Interviewer: The target is an acyl-CoA thioester hydrolase from Actinomycetes, with the sequence MSDFADPPPKRSDFGVLWPITTRWSDNDAYGHVNNVTHYSWFDTAVNGWLMRATGADIRRLSAIGVVAETGCRYLSELSFPDEVEVGIGLRRLGNSSVTYGLAVFGNGSEQPASLGRFVHVYVDRETRITVPVPEEIRAALRQL

The starting minibinder is SELRRRALRSILAFARETLASGPRGRYYQETHFRFDPRDPEVFDLFVGYGPEELIRRAEALLR

This is the structural model for those sequences.
Amino acid sequence: MSDFADPPPKRSDFGVLWPITTRWSDNDAYGHVNNVTHYSWFDTAVNGWLMRATGADIRRLSAIGVVAETGCRYLSELSFPDEVEVGIGLRRLGNSSVTYGLAVFGNGSEQPASLGRFVHVYVDRETRITVPVPEEIRAALRQL
Amino acid sequence: SELRRRALRSILAFARETLASGPRGRYYQETHFRFDPRDPEVFDLFVGYGPEELIRRAEALLR
Repeated sequence: MSDFADPPPKRSDFGVLWPITTRWSDNDAYGHVNNVTHYSWFDTAVNGWLMRATGADIRRLSAIGVVAETGCRYLSELSFPDEVEVGIGLRRLGNSSVTYGLAVFGNGSEQPASLGRFVHVYVDRETRITVPVPEEIRAALRQL
Repeated sequence: SELRRRALRSILAFARETLASGPRGRYYQETHFRFDPRDPEVFDLFVGYGPEELIRRAEALLR
């Protein structure tokens, strides 16, 4: 199975779109959002949505999601001050891991500027030993 | 660890390529990183740094 959906999902395929405020500094010297920035957007969108959907500060839970894998397929350029949104979908829910399928949209376009793969593994906050995905996280994921 | 070093080297290659390529010619590129879940410092590099700062920080962690 490919790491990324083919054909790429459309904006309208997502039930959750997380808005990103672009920054002046997101543009490189050539006037376009740097490819590195897309990874920070994935992290922001997933964690921000999880906090909203659970109603909790997920950073304070005894079991936390840590990034084990992330990937990006770049399809088109974005530029400050484009209105950016990250579509959040669930690709797989395992016992201790969650794989999100993500897509970045600019200015309301139906076609994504990038596709993301983002994997959380749940670990004990103190010991870092792998643990099952917490029930409050599973409950939130059902909304996707 | 070996996974830590691989991730850091991959991040360096990505950031250096990003600086070298400029805005054009980056379409349909794919990148992929794996991290040690016991070692959060490496993924934390993706907190919004630009490629120059990412290089500096990744190099520091490799020393």

Designer: Every structure and effect here comes from computer prediction, with nothing measured in a lab.

Interviewer: What happens when the binder changes threonine 18 to serine, arginine 26 to proline and tyrosine 28 to phenylalanine?

Designer: The mutant comes out far behind in the prediction, with no reliable placement on the target. In the parent sequence, Thr18 and Tyr28 only graze the target, but the loop residue Arg26 forms a salt bridge with target Asp28 and rests against target Asn35. Proline cannot supply that charge, a plausible cause, though the changes aren't separated.

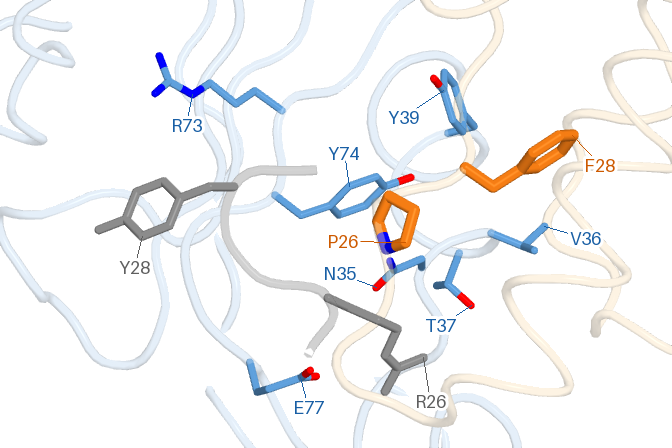
Arginine 26 to proline and tyrosine 28 to phenylalanine, overlaid on the parent's pose near target Asn35, Tyr39 and Tyr74, with old side chains gray, new ones orange and target residues blue. These views use one predicted model apiece and draw its polar contacts as dashes; the discussion ignores those that don't recur across predictions.

Interviewer: What about threonine 18 to glutamate with glutamine 29 to lysine?

Designer: The modelled interaction gets stronger, and this becomes the parent sequence. From the first helix, the longer Glu18 hydrogen-bonds to and packs against target Asn35, which threonine hardly reached. On the binder's strand, Lys29 keeps its backbone hydrogen bond to target Tyr74 and now packs against that residue, as does binder Thr31. Either change could be responsible.

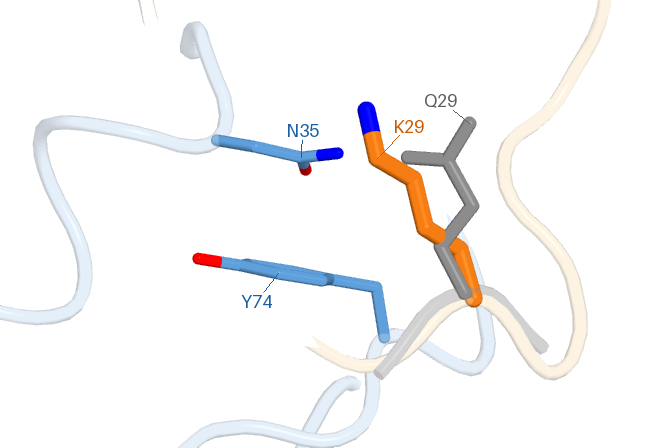
Glutamine 29 to lysine, with target Asn35 and Tyr74.

Interviewer: And leucine 19 to methionine with proline 37 to valine?

Designer: That falls far behind in the prediction, without a dependable pose. Leu19 only brushes target Tyr30, and Pro37 lies loosely near target Val66, Ala68 and Val123. Such light contacts don't explain the result, although proline's rigidity may shape the loop after the strand.

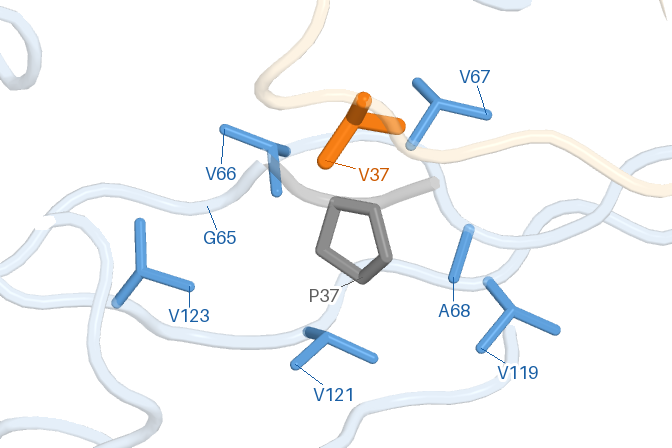
Proline 37 to valine, overlaid on the parent's pose near target Val66, Ala68 and Val123.

Interviewer: How does glutamate 18 to aspartate with leucine 54 to threonine fare?

Designer: The modelled interaction gets much weaker, and the binder's position is uncertain. Aspartate keeps the charge but may be too short to reach target Asn35. Threonine offers less hydrophobic surface than Leu54, which sits against target Val36 from the third helix.

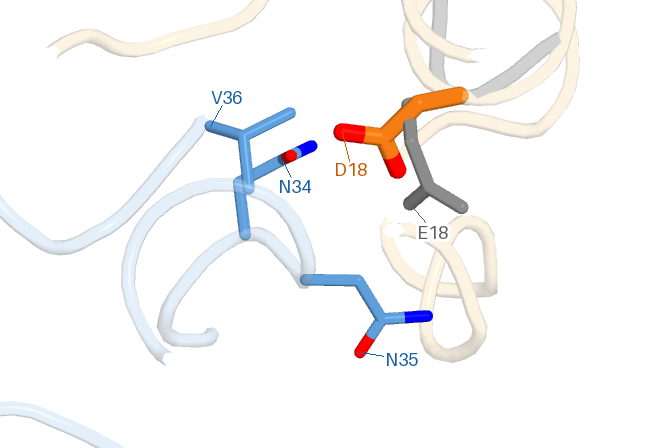
Glutamate 18 to aspartate, overlaid on the parent's pose near target Asn34, Asn35 and Val36.

Interviewer: Take serine 21 to threonine, tyrosine 28 to glycine and phenylalanine 43 to histidine.

Designer: This mutant comes out behind in the prediction. Position 21 has no lasting contact either way. Gly28 retains the backbone hydrogen bond to target Tyr74 but loses the packing on target Leu75. In the second helix, Phe43 covers target Asp43, Val67, Thr70 and Phe118, whereas the smaller, more polar histidine keeps only Asp43 and Val67. Lost packing at both sites probably contributes.

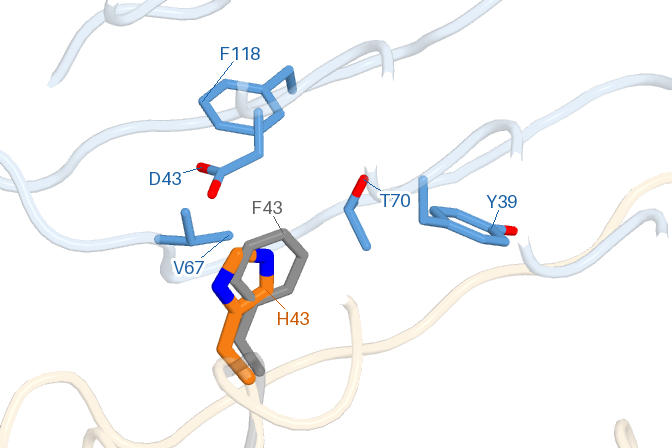
Phenylalanine 43 to histidine, with target Asp43, Val67, Thr70 and Phe118.

Interviewer: What do tyrosine 28 to aspartate and threonine 31 to glycine do?

Designer: They make the modelled interaction far weaker, leaving no trustworthy pose. Thr31 hydrogen-bonds to target Tyr39, pairs backbones with target Cys72 and packs on target Tyr74. Glycine removes its side chain and may loosen the strand, while aspartate puts a charge beside the hydrophobic target Leu75.

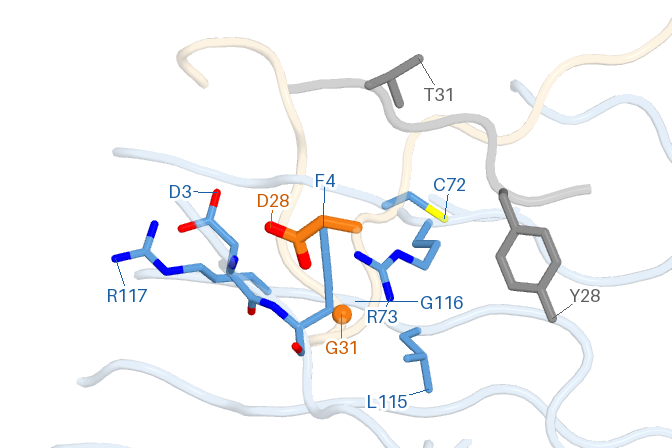
Threonine 31 to glycine and tyrosine 28 to aspartate, overlaid on the parent's pose near target Phe4, Cys72 and Arg73.

Interviewer: How about proline 23 to isoleucine with tyrosine 49 to phenylalanine?

Designer: The prediction puts it far behind and cannot place it convincingly. Pro23 lies against target Tyr30, and Tyr49 just skims target Val36. Proline rings pack well on aromatic rings and stiffen loops, so isoleucine may be a poor substitute, though the lost tyrosine hydroxyl could matter too.

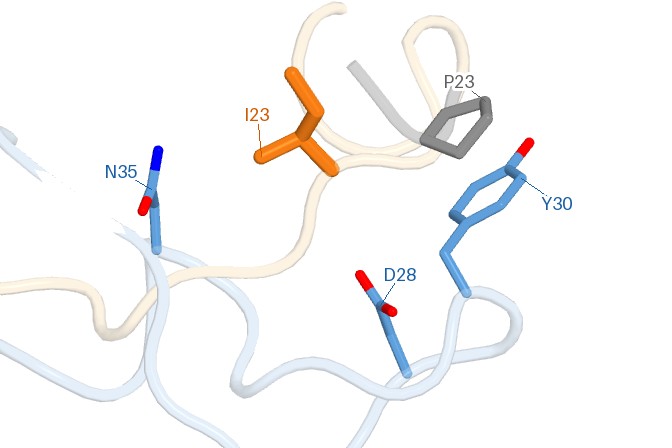
Proline 23 to isoleucine, overlaid on the parent's pose near target Asp28, Tyr30 and Asn35.

Interviewer: And phenylalanine 43 to tryptophan with leucine 54 to lysine?

Designer: The modelled interaction gets weaker. Trp43 keeps phenylalanine's contacts and adds a hydrogen bond to target Asp43, but Lys54 scarcely meets target Val36, where leucine packed. Binder Glu18 also shifts from target Asn35 to Asn34, and binder Phe14 leaves target Tyr39. These losses may outweigh the new bond.

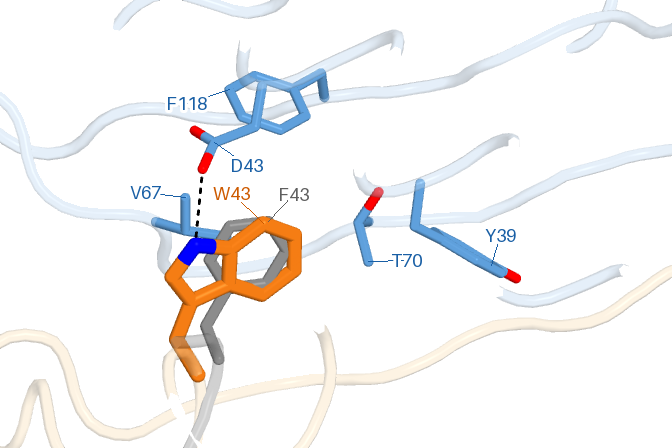
Phenylalanine 43 to tryptophan, with target Asp43, Val67, Thr70 and Phe118.

Interviewer: Consider proline 23 to glycine, arginine 38 to alanine and phenylalanine 43 to histidine.

Designer: Together they land far behind in the prediction, with no settled pose. Glycine removes the ring facing target Tyr30, and alanine shortens a loop residue lying lightly near target Arg128. His43 still allowed a pose earlier, so the loop changes may add to the damage.

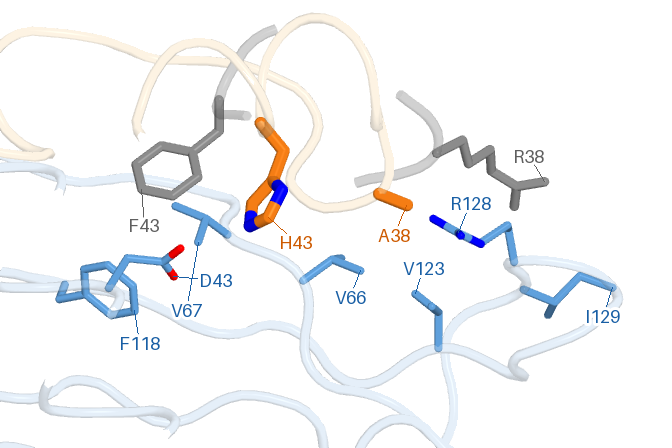
Phenylalanine 43 to histidine and arginine 38 to alanine, overlaid on the parent's pose near target Val67, Phe118 and Arg128.

Interviewer: What comes of glutamate 30 to arginine with phenylalanine 43 to glutamate?

Designer: A much weaker modelled interaction, and no credible placement. Glu30 packs on target Phe4 and forms a salt bridge with target Arg73, so arginine would set like charges together. Glu43 would do the same beside target Asp43, in an otherwise largely hydrophobic patch.

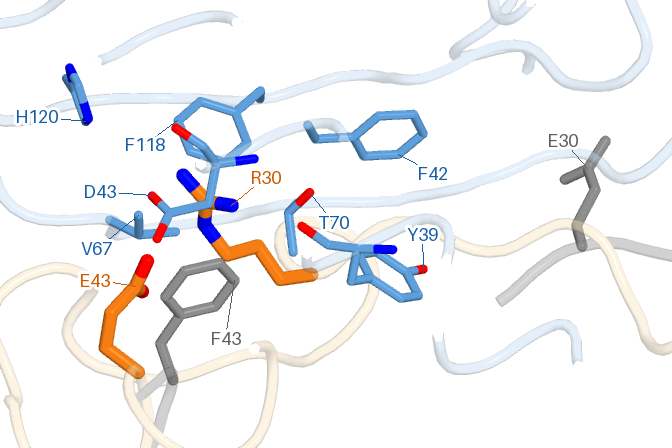
Glutamate 30 to arginine and phenylalanine 43 to glutamate, overlaid on the parent's pose near target Asp43, Val67 and Phe118.

Interviewer: And glutamate 18 to valine with phenylalanine 33 to tryptophan?

Designer: Far behind in the prediction, with the pose unresolved. Valine's side chain cannot hydrogen-bond to target Asn35. Phe33 packs on target Tyr39 and Thr70 while pairing backbones with Thr70, and a larger ring might crowd that pairing.

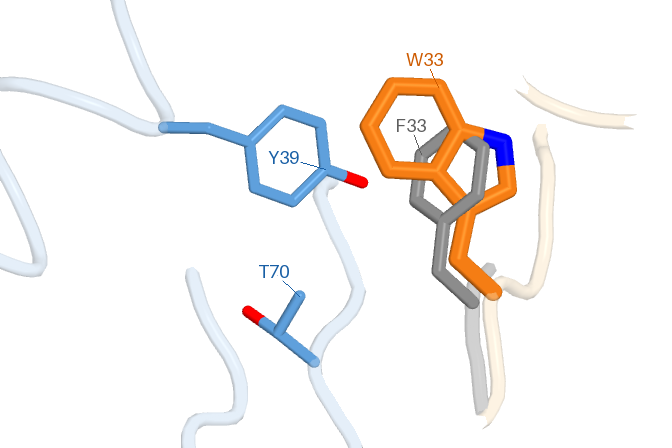
Phenylalanine 33 to tryptophan, overlaid on the parent's pose near target Tyr39 and Thr70.

Interviewer: Suppose we change tyrosine 28 to leucine and glutamate 30 to leucine.

Designer: The modelled interaction weakens sharply, and no clear pose emerges. Leu28 could in principle still pack on target Leu75, but Leu30 cannot form the salt bridge to target Arg73, making it the likelier culprit.

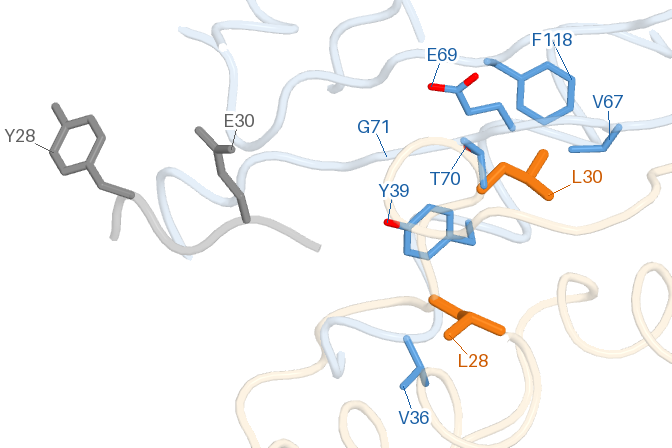
Glutamate 30 to leucine and tyrosine 28 to leucine, overlaid on the parent's pose near target Tyr39, Glu69 and Thr70.

Interviewer: What about tyrosine 28 to aspartate with glutamate 30 to tryptophan?

Designer: This also comes out far behind in the prediction, lacking a reliable pose. The strand loses both the ring against target Leu75 and the acid facing target Arg73. An acid at position 28 doesn't appear to compensate.

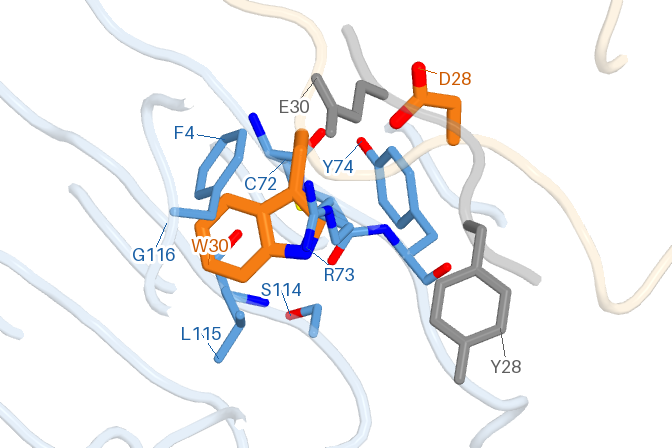
Glutamate 30 to tryptophan and tyrosine 28 to aspartate, overlaid on the parent's pose near target Phe4, Arg73 and Tyr74.

Interviewer: And proline 23 to histidine with lysine 29 to tryptophan?

Designer: The modelled interaction becomes far weaker, with no firm placement. Histidine gives up proline's rigidity beside target Tyr30, and tryptophan may be too bulky where the slender Lys29 lies against target Tyr74.

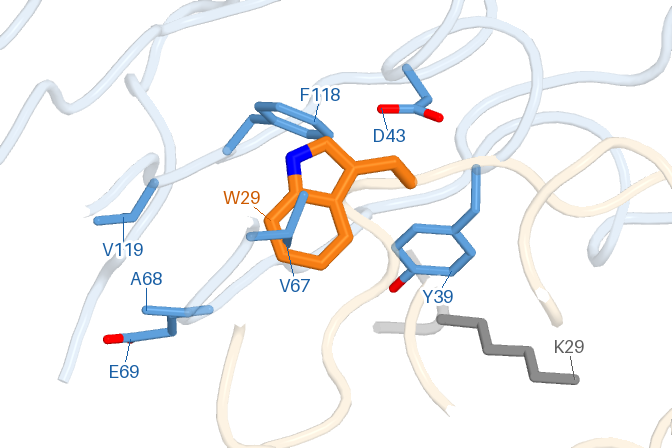
Lysine 29 to tryptophan, overlaid on the parent's pose near target Tyr39, Val67 and Glu69.

Interviewer: How do phenylalanine 14 to tryptophan and tyrosine 49 to alanine do?

Designer: They come out behind in the prediction. In the first helix, Trp14 keeps the packing on target Asn35, Val36 and Tyr39 and also reaches Tyr74, while Ala49 stays peripheral. However, binder Thr31, Phe35 and Phe43 lose their packing on target Tyr74, Thr70 and Asp43, respectively. The bigger ring may be displacing its neighbors.

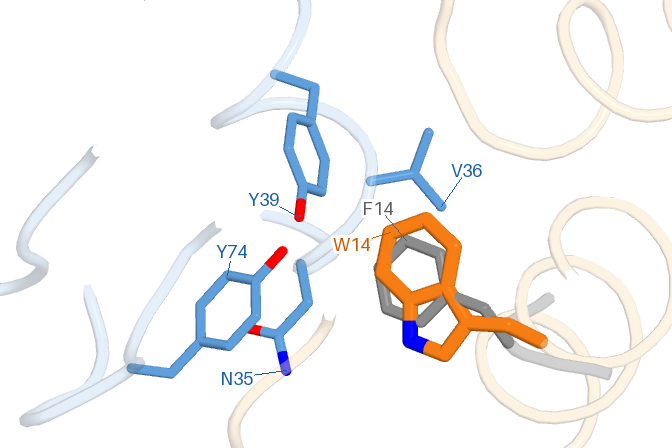
Phenylalanine 14 to tryptophan, with target Asn35, Val36, Tyr39 and Tyr74.

Interviewer: Take tyrosine 28 to tryptophan, glutamate 30 to glutamine and arginine 38 to phenylalanine.

Designer: The modelled interaction gets much weaker, without a convincing pose. Glutamine keeps glutamate's shape but lacks the charge for target Arg73, which again suggests the salt bridge matters. The new rings, replacing residues near target Leu75 and Arg128, could also interfere.

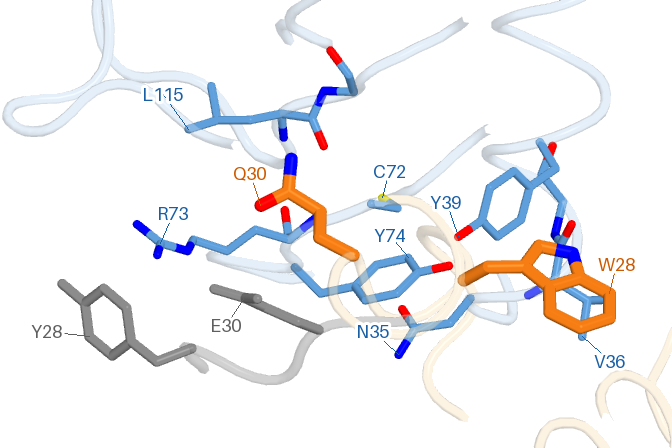
Glutamate 30 to glutamine and tyrosine 28 to tryptophan, overlaid on the parent's pose near target Cys72, Arg73 and Tyr74.

Interviewer: What about leucine 3 to histidine, tyrosine 28 to methionine and arginine 34 to threonine?

Designer: This mutant comes out ahead in the prediction and becomes the parent sequence. Position 3 stays out of steady contact. Met28 preserves the backbone bond to target Tyr74 and the packing on target Leu75, while Thr34 largely gives up arginine's contact with target Glu69. Elsewhere, binder Glu18 gains a hydrogen bond to the backbone of target Asn35, and binder Pro37 and Val47 settle against target Val121 and Tyr39, though some packing on target Thr70 and Val36 goes. The binder may seat better overall, but no single change can be credited.

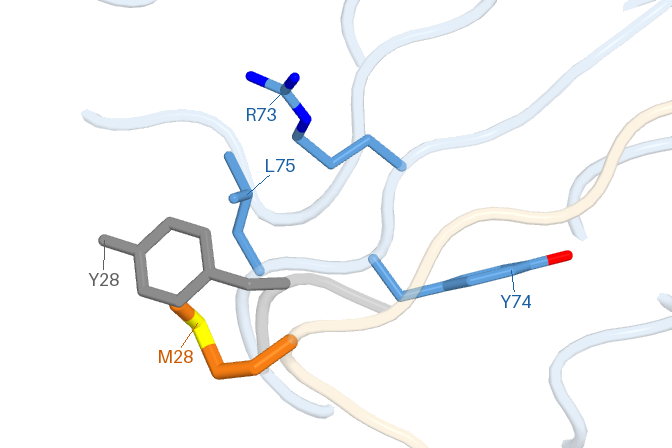
Tyrosine 28 to methionine, with target Arg73, Tyr74 and Leu75.

Interviewer: Which design is best overall?

Designer: That one, which is far ahead of the start in the prediction and has a confidently modelled interface. It carries His3, Glu18, Met28, Lys29 and Thr34, and its sequence is SEHRRRALRSILAFAREELASGPRGRYMKETHFTFDPRDPEVFDLFVGYGPEELIRRAEALLR

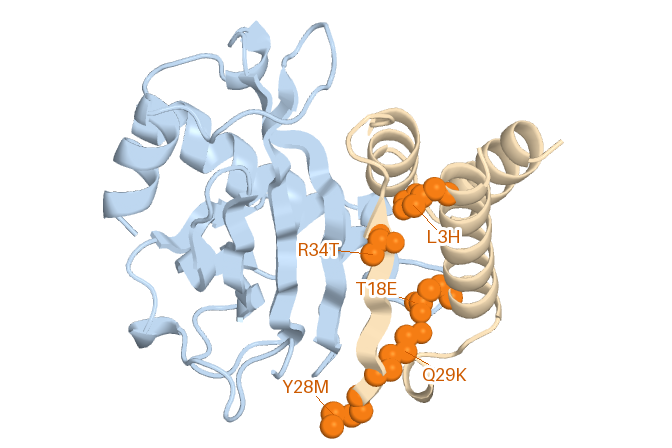
The final complex, with the target pale blue, the binder pale orange and the side chains that differ from the start as orange spheres.

Interviewer: What does this target want from a binder?

Designer: The predictions favor a strand, binder residues 28 to 35, that pairs backbones with target Ala68, Thr70, Cys72 and Tyr74. Along it they favor methionine at 28 against target Leu75, lysine at 29 against target Tyr74, glutamate at 30 for target Arg73, and threonine at 31 to hydrogen-bond with target Tyr39.

Phenylalanines at binder positions 14, 33 and 46 pack on target Tyr39, while those at 35 and 43 cover the patch around target Val67. On the flank, the models favor a long acid at 18 for target Asn34 and Asn35, proline at 23 against target Tyr30, and arginine at 26 for target Asp28.

Since every mutant combines changes, the cautions are inferences. The predictions lean against losing either salt bridge, shortening Glu18, replacing Pro23 or Pro37, putting polar residues at 43 or 54, and enlarging interface residues to tryptophan.